Substitutions in a nanobody against a Nocardia DUF3263 protein

Target, the DUF3263 domain-containing protein from Nocardia (possibly one domain of it): MNQMETELLEFAVAWAPYGGNDDEAFVRFGLSSVQFHARLLRLLHGPAAHVLTHATRAALHRQCSDRLRHVRYENDRPA

Starting nanobody, numbered sequentially rather than by an antibody scheme: QVQLQESGGGLVQPGGSLRLSCAASGRTDNIYLSSWFRQAPGKEREFVAVADWSSGRNFYADSVQGRFTVSRDDAKNTVYLQMNSLKPEDTAVYYCAIAKKLGPLAFEYYWGQGTQVTVSS

Modelled complex:
Amino acid sequence: MNQMETELLEFAVAWAPYGGNDDEAFVRFGLSSVQFHARLLRLLHGPAAHVLTHATRAALHRQCSDRLRHVRYENDRPA
Amino acid sequence: QVQLQESGGGLVQPGGSLRLSCAASGRTDNIYLSSWFRQAPGKEREFVAVADWSSGRNFYADSVQGRFTVSRDDAKNTVYLQMNSLKPEDTAVYYCAIAKKLGPLAFEYYWGQGTQVTVSS
Repeated sequence: MNQMETELLEFAVAWAPYGGNDDEAFVRFGLSSVQFHARLLRLLHGPAAHVLTHATRAALHRQCSDRLRHVRYENDRPA
Repeated sequence: QVQLQESGGGLVQPGGSLRLSCAASGRTDNIYLSSWFRQAPGKEREFVAVADWSSGRNFYADSVQGRFTVSRDDAKNTVYLQMNSLKPEDTAVYYCAIAKKLGPLAFEYYWGQGTQVTVSS
């Protein structure tokens, strides 16, 4: 993982018991909720996630599913 | 190992105020987040407030924004939740929690036992 991916995953892990923090993710990474969670989901499917507990991985998957599903209903616009 | 003890709960009338305390003891170095959660009877535990010590910023649930304030006394290893303009829907057991950073991608989470807050006439 590069440095930015490590920081993003570390942030997500720290905030997982709180359900994440989209406002702080924007401040720290410049990413919208959709952008952040799309990247987080990719990291969860990669090898870096193997160091995480099952509970943390499950919480982060649920967080990603919730954020990415709801955005489709609110901001569904083709590129 | 960290132990958390909440105090300051009680019975208060609507519109009143309470200040909760969360005293941390044991190995209290490298605390990354300090937070408050609450659980009302028959409901899931919900986020209330968090202090992010890495950024110095505080965050609040929409339902308490502008009424509750989190703060800390570093000398006492104590985090506070000032609750103003209390409403009956704020009735719950309030829990203190911390995320302690052990290393890269490694956090350990500790929870207190809870303190009851009741807002009722």

All structures and binding outcomes here are computed predictions, and none has been measured.

1. S35L in CDR1 and L105N in CDR3 were together predicted to weaken binding relative to the starting design. The binder's Ser35 had hydrogen-bonded to target Tyr18, while its Leu105 lay against target Leu9, Glu10 and Val51. The candidate could not be placed reliably. Losing either the hydroxyl or the hydrophobic contact could have been responsible.

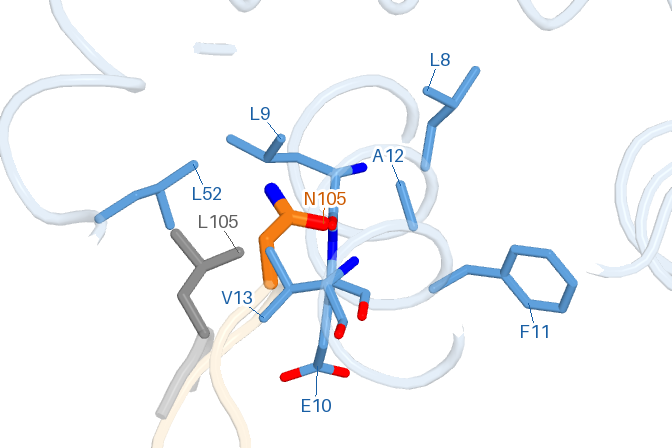
L105N overlaid on the earlier design's pose near target Leu9, Glu10 and Val13, with the old side chain gray, the new one orange and target residues blue. Each close-up shows one of several predicted models, with close polar atoms joined by dashes; the text follows the consensus of the predictions, so the two can differ.

2. With A106I and Y109M, both in CDR3, the candidate scored far above the starting design and became the best design so far. Position 106 had no consistent target contact before or after. Met109 gave up the tyrosine's hydrogen bond to the backbone of target Val13, kept target Pro17 and reached Tyr18, which the binder's Phe47 and Val50 now also touched. Closer hydrophobic packing around that ring may explain the gain, though neither substitution was tested alone.

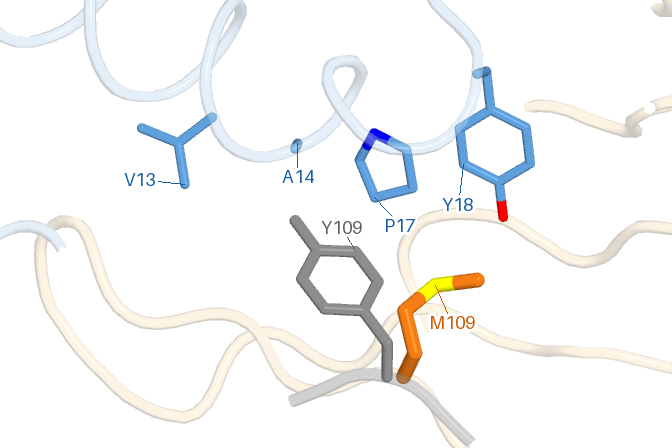
Y109M beside target Val13, Ala14, Pro17 and Tyr18.

3. The CDR2 pair R57I and F59Y ranked about level with the best design so far and was not kept. Ile57 still touched target Val27 but lost the arginine's salt bridge to Glu24. Tyr59 preserved the contacts with target Trp15, Asn21 and Glu24, added Asp23 and hydrogen-bonded to Glu24, as did the binder's Ser55. The new hydrogen bonds may have offset the lost charge pair.

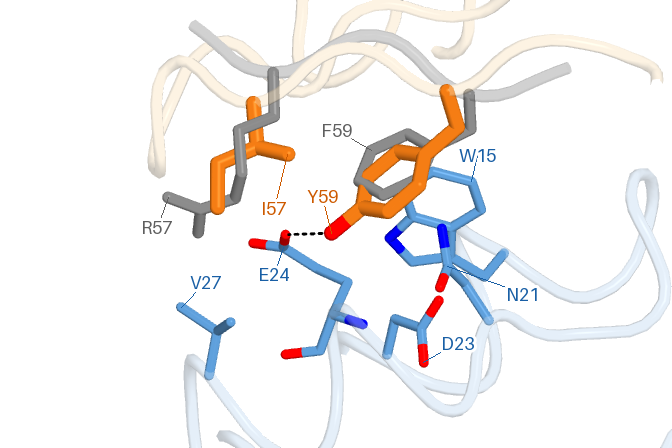
F59Y and R57I with target Trp15, Asn21, Asp23, Glu24 and Val27.

4. The candidate carrying F59E in CDR2 and F107G in CDR3 was expected to be a much weaker binder, and its placement was uncertain. The binder's Phe59 had covered target Trp15, Asn21 and Glu24, and its Phe107 had covered target Glu10, Val13 and Ala14. Removing both rings probably cost considerable packing, and the added glutamate may have been repelled by Glu24.

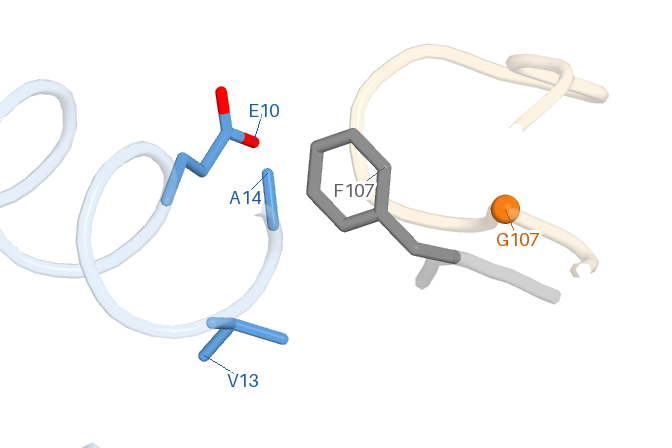
F107G overlaid on the earlier design's pose, with target Glu10, Val13 and Ala14.

5. Y32G and S35A, both in CDR1, ranked far worse than the best design so far. The binder's Tyr32 had rested on target Ala14 and hydrogen-bonded to Arg28, and its Ser35 had hydrogen-bonded to target Tyr18. Neither replacement can make those side-chain hydrogen bonds, and glycine may also have loosened the loop. No dependable binding mode emerged to show which mattered more.

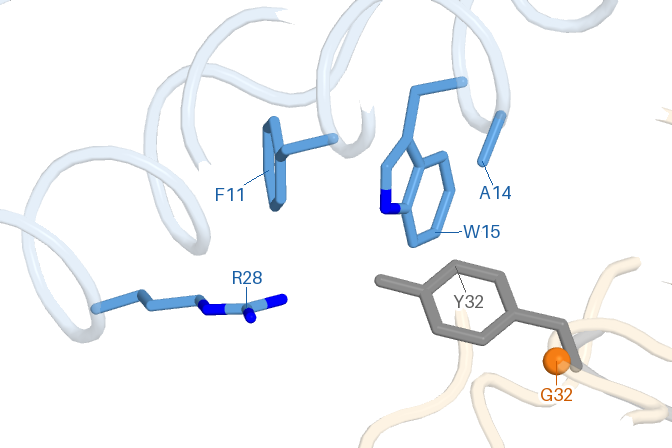
Y32G near target Phe11, Ala14, Trp15 and Arg28.

6. On its own, K101L in CDR3 was predicted to weaken binding sharply. The binder's Lys101 had formed a salt bridge with target Glu10, which the leucine only grazed. The binder's Met109 also lost target Pro17 and Tyr18, and new contacts from its Leu33 and Ser55 did not compensate. The charge pair appeared to help hold CDR3 against the target.

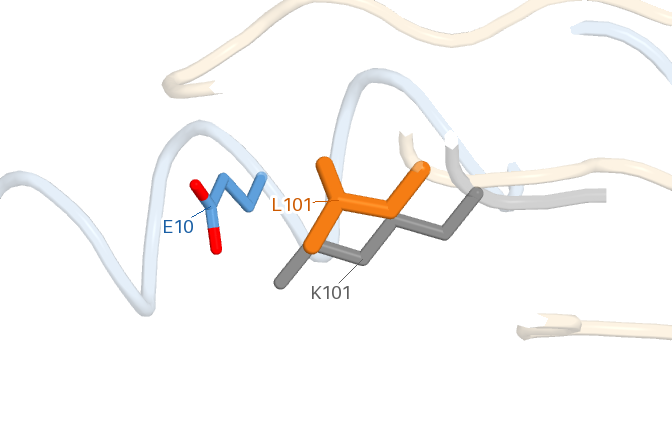
K101L next to target Glu10.

7. Combining K101D and L105W in CDR3 gave a candidate that scored far below the best design so far. It had no trustworthy modeled position. Aspartate put a negative charge where the binder's lysine had paired with target Glu10, making repulsion likely. Tryptophan may also have been too bulky for the leucine's site against target Leu9 and Val51.

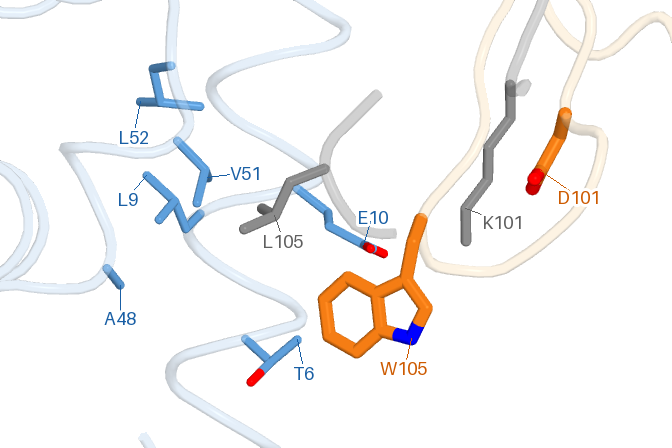
L105W and K101D overlaid on the earlier design's pose, near target Leu9, Glu10, Val51 and Leu52.

8. S55T in CDR2 with F107Y in CDR3 left predicted binding essentially unchanged, and neither was carried forward. Position 55 stayed at the fringe, only brushing target Glu24. Tyr107 maintained the ring's contacts with target Val13 and Ala14 and hydrogen-bonded to Glu10. That bond brought no evident benefit, perhaps because an exposed glutamate is already well satisfied by water.

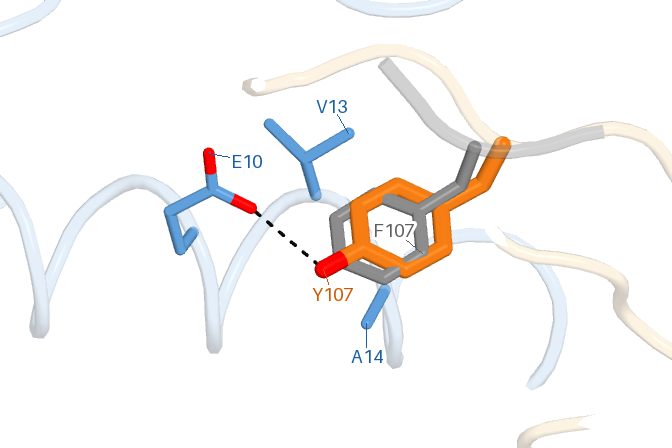
F107Y with target Glu10, Val13 and Ala14.

9. A much weaker binder was expected from V50Y and R57N in CDR2. The binder's Val50 had fitted against target Trp15 and Tyr18, and its Arg57 had paired with target Glu24. The candidate's docking was unreliable. Since candidate 3 had tolerated losing Arg57, crowding by the large tyrosine was a plausible cause, although that earlier candidate had gained other bonds to Glu24.

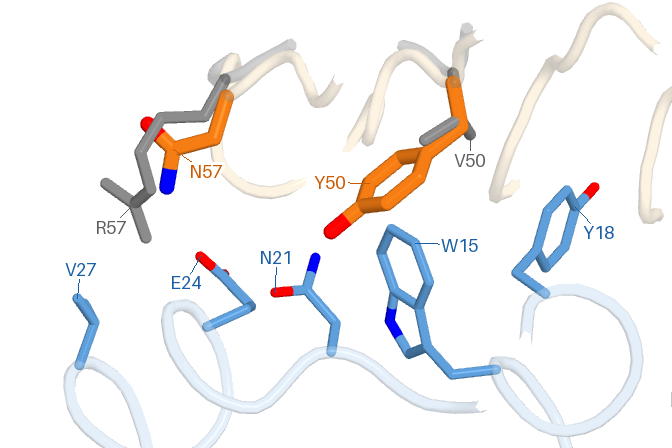
V50Y and R57N overlaid on the earlier design's pose, with target Trp15, Tyr18, Asn21, Glu24 and Val27.

10. The single CDR2 substitution D52Y ranked far worse. The binder's Asp52 had touched target Trp15 and formed a salt bridge with Arg28, despite lying near the like-charged Glu24. With tyrosine, no convincing complex was modeled. The ring may have been too large for this spot, and it could not replace the charge pairing.

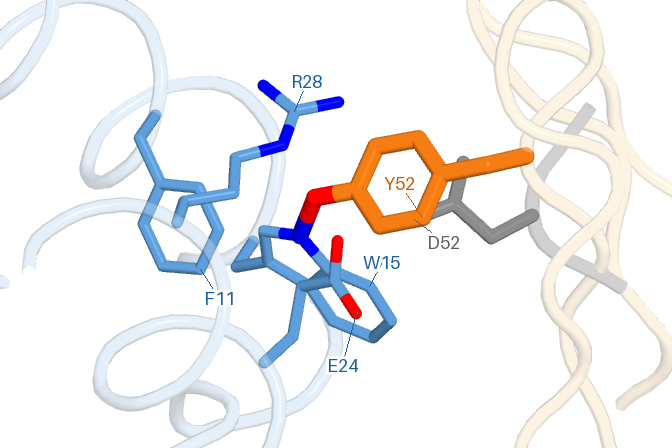
D52Y among target Phe11, Trp15, Glu24 and Arg28.

11. A99L in CDR3 was predicted to strengthen binding, and this candidate became the best design so far. The binder's Ala99 had made only marginal contact with target Tyr18, whereas the longer leucine reached target Ala14. It probably filled spare room over this small nonpolar residue.

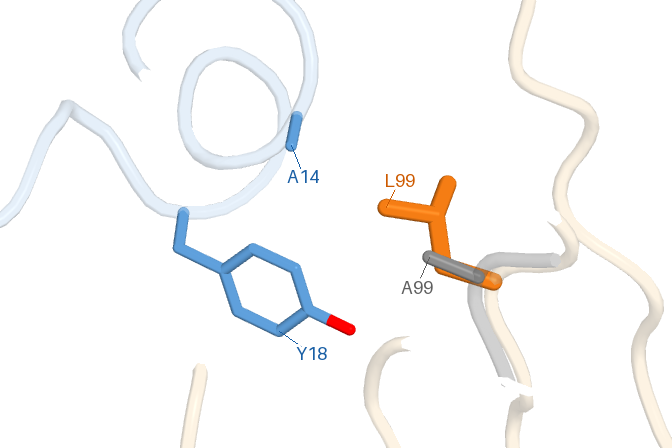
A99L with target Ala14 and Tyr18.

12. W53R in CDR2 plus M109H in CDR3 scored far below the new best design. Neither tryptophan nor arginine at 53 made lasting contact with the target. His109 still met target Pro17, but replaced the methionine's packing against Tyr18 with a hydrogen bond. A polar ring may have suited this hydrophobic patch poorly, though an indirect effect of Arg53 remained possible.

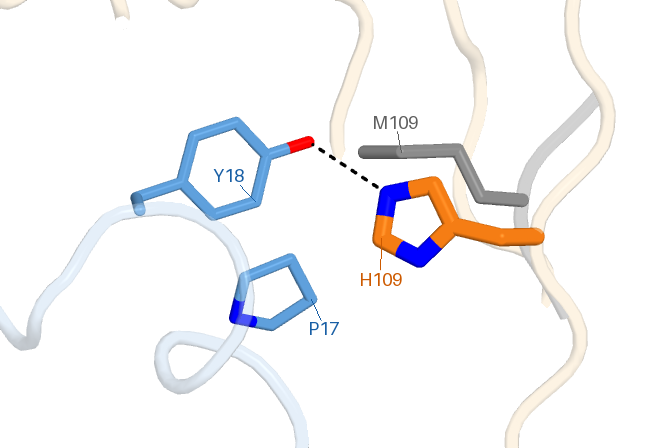
M109H beside target Pro17 and Tyr18.

13. The CDR2 substitutions S54K and F59W made little difference to the ranking and were dropped. The binder's Ser54 had scarcely reached target Arg28, and lysine brought a like charge close to it. Trp59 contacted the same target residues as phenylalanine: Trp15, Asn21 and Glu24. The site seemed to accept a larger ring, though a small gain and a small charge penalty could have canceled.

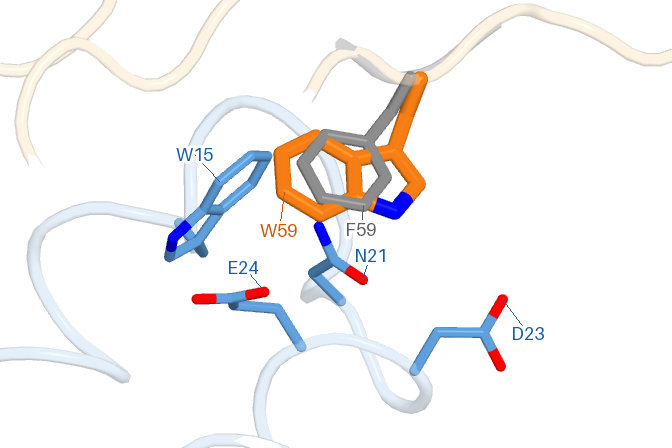
F59W with target Trp15, Asn21, Asp23 and Glu24.

14. With N30G in CDR1 and W53R in CDR2, the candidate was expected to be a stronger binder and became the best design so far. Neither position engaged the target consistently before or after, and the binder's Tyr32 lost its hydrogen bond to target Arg28, so the contacts did not explain the gain. The tolerance of Arg53 here made His109 the likelier cause of candidate 12's decline.

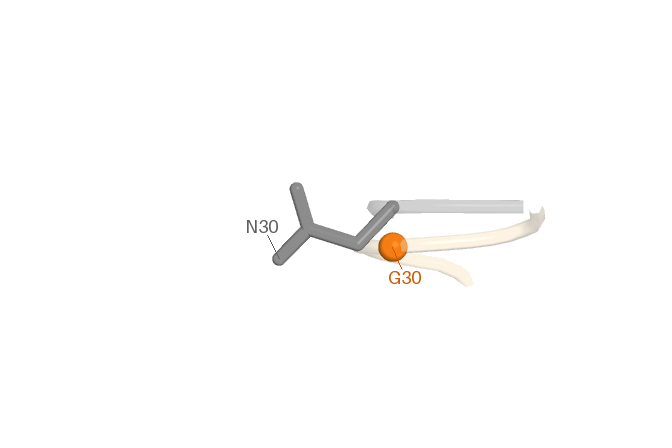
N30G, with no target residue near enough to be drawn.

15. L105P alone, in CDR3, was predicted to weaken binding greatly, and the candidate could not be positioned with confidence. The binder's Leu105 had nestled against target Leu9, Glu10 and Val51 while its backbone hydrogen-bonded to Glu10. Proline has less reach, lacks an amide hydrogen and restricts the backbone, so it may have disrupted both interactions.

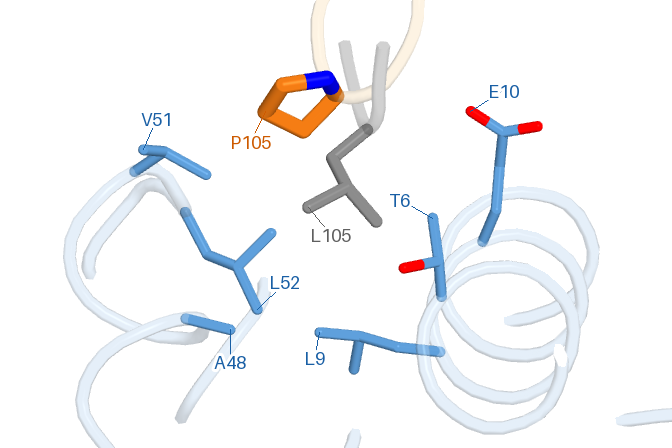
L105P overlaid on the earlier design's pose, near target Thr6, Leu9, Glu10 and Val51.

16. D52S and R57S in CDR2 together ranked worse than the best design so far. Ser52 removed a negative charge near target Glu24 but hardly reached Trp15. Ser57 traded the salt bridge for a hydrogen bond to Glu24 and a backbone hydrogen bond to target Asn21. The binder's Phe59 lost its contacts with target Trp15, Asn21 and Glu24, which probably outweighed the new bonds.

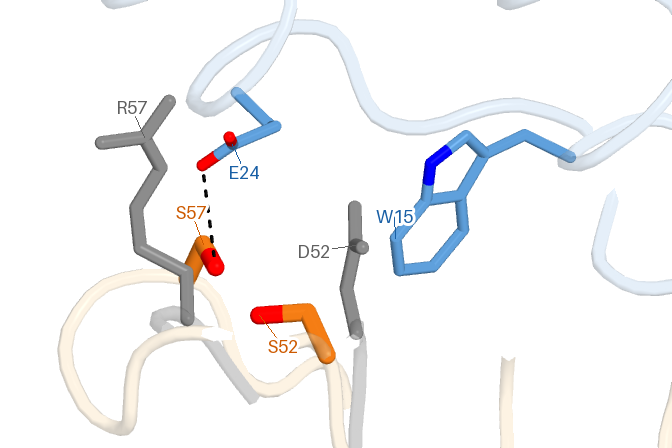
R57S and D52S near target Trp15 and Glu24, with the old binder overlaid on the new pose.

17. The candidate with L33F in CDR1 and M109L in CDR3 scored above the best design so far and replaced it. Phe33 kept the leucine's contacts with target Trp15 and Tyr18 and added Ala14. Leu109 held target Pro17 but not Tyr18, and the binder's Asp52 lost touch with target Trp15. Broader coverage by the phenylalanine ring was a plausible source of the gain, but the two substitutions were not separated.

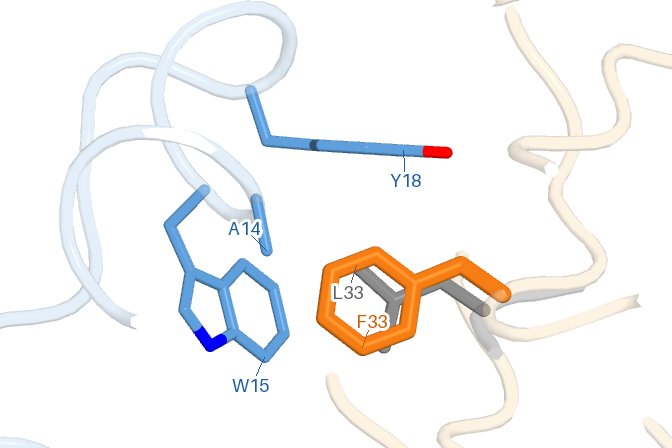
L33F against target Ala14, Trp15 and Tyr18.

18. S35T in CDR1 gave a candidate expected to be a much weaker binder, and it was not kept. Like serine, Thr35 touched target Tyr18 and hydrogen-bonded to it, but the binder's Val50 lost contact with that ring. The extra methyl group may have disturbed a tight fit, although the contacts changed little for so large a drop.

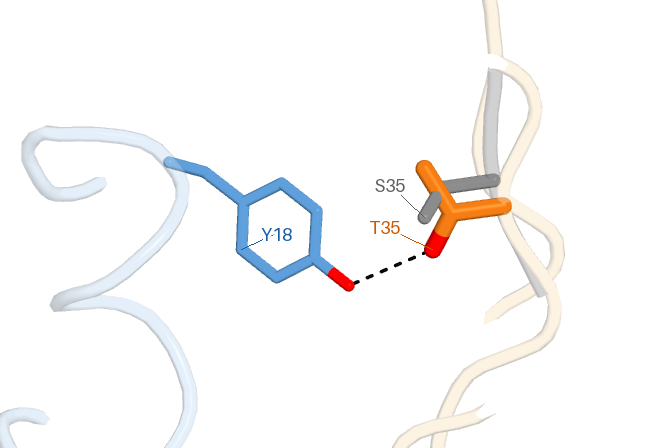
S35T beside target Tyr18.

The best design overall was candidate 17, which ranked far better than the start and had a confidently modeled interface. It carried N30G, L33F, W53R, A99L, A106I and M109L.

Final sequence: QVQLQESGGGLVQPGGSLRLSCAASGRTDGIYFSSWFRQAPGKEREFVAVADRSSGRNFYADSVQGRFTVSRDDAKNTVYLQMNSLKPEDTAVYYCAILKKLGPLIFELYWGQGTQVTVSS

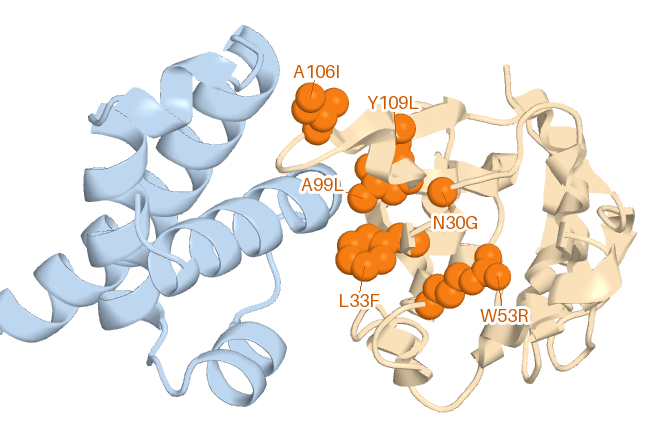
The whole final complex, with the target pale blue, the binder pale orange and side chains that differ from the start as orange spheres.

The predictions favored hydrophobic coverage of the target's helical surface at Ala14, Trp15, Pro17 and Tyr18. In the binder, this came from Tyr32, Phe33, Val50, Leu99 and Leu109, supported by framework Phe37 and Phe47. Position 35 did best as serine, small and able to hydrogen-bond to target Tyr18. Around target Glu10, the models preferred the binder's positively charged Lys101, with Leu105 against target Leu9 and Val51 and an aromatic ring at 107 over target Val13 and Ala14. Near target Glu24, they favored an aromatic ring at binder position 59 and retained Asp52 and Arg57, though the arginine's salt bridge seemed replaceable when Tyr59 supplied hydrogen bonds.

The clearest changes to avoid, each unfavorable alone in the predictions, were leucine in place of the charge at binder position 101, proline at 105, tyrosine at 52 and threonine at 35. Paired substitutions also argued, less directly, against removing the rings at 32, 59 or 107, adding bulk at 50, or placing histidine at 109. Extra hydrogen bonds did not reliably improve predicted binding, and well-fitted nonpolar contact with the Lys101 salt bridge preserved fared better.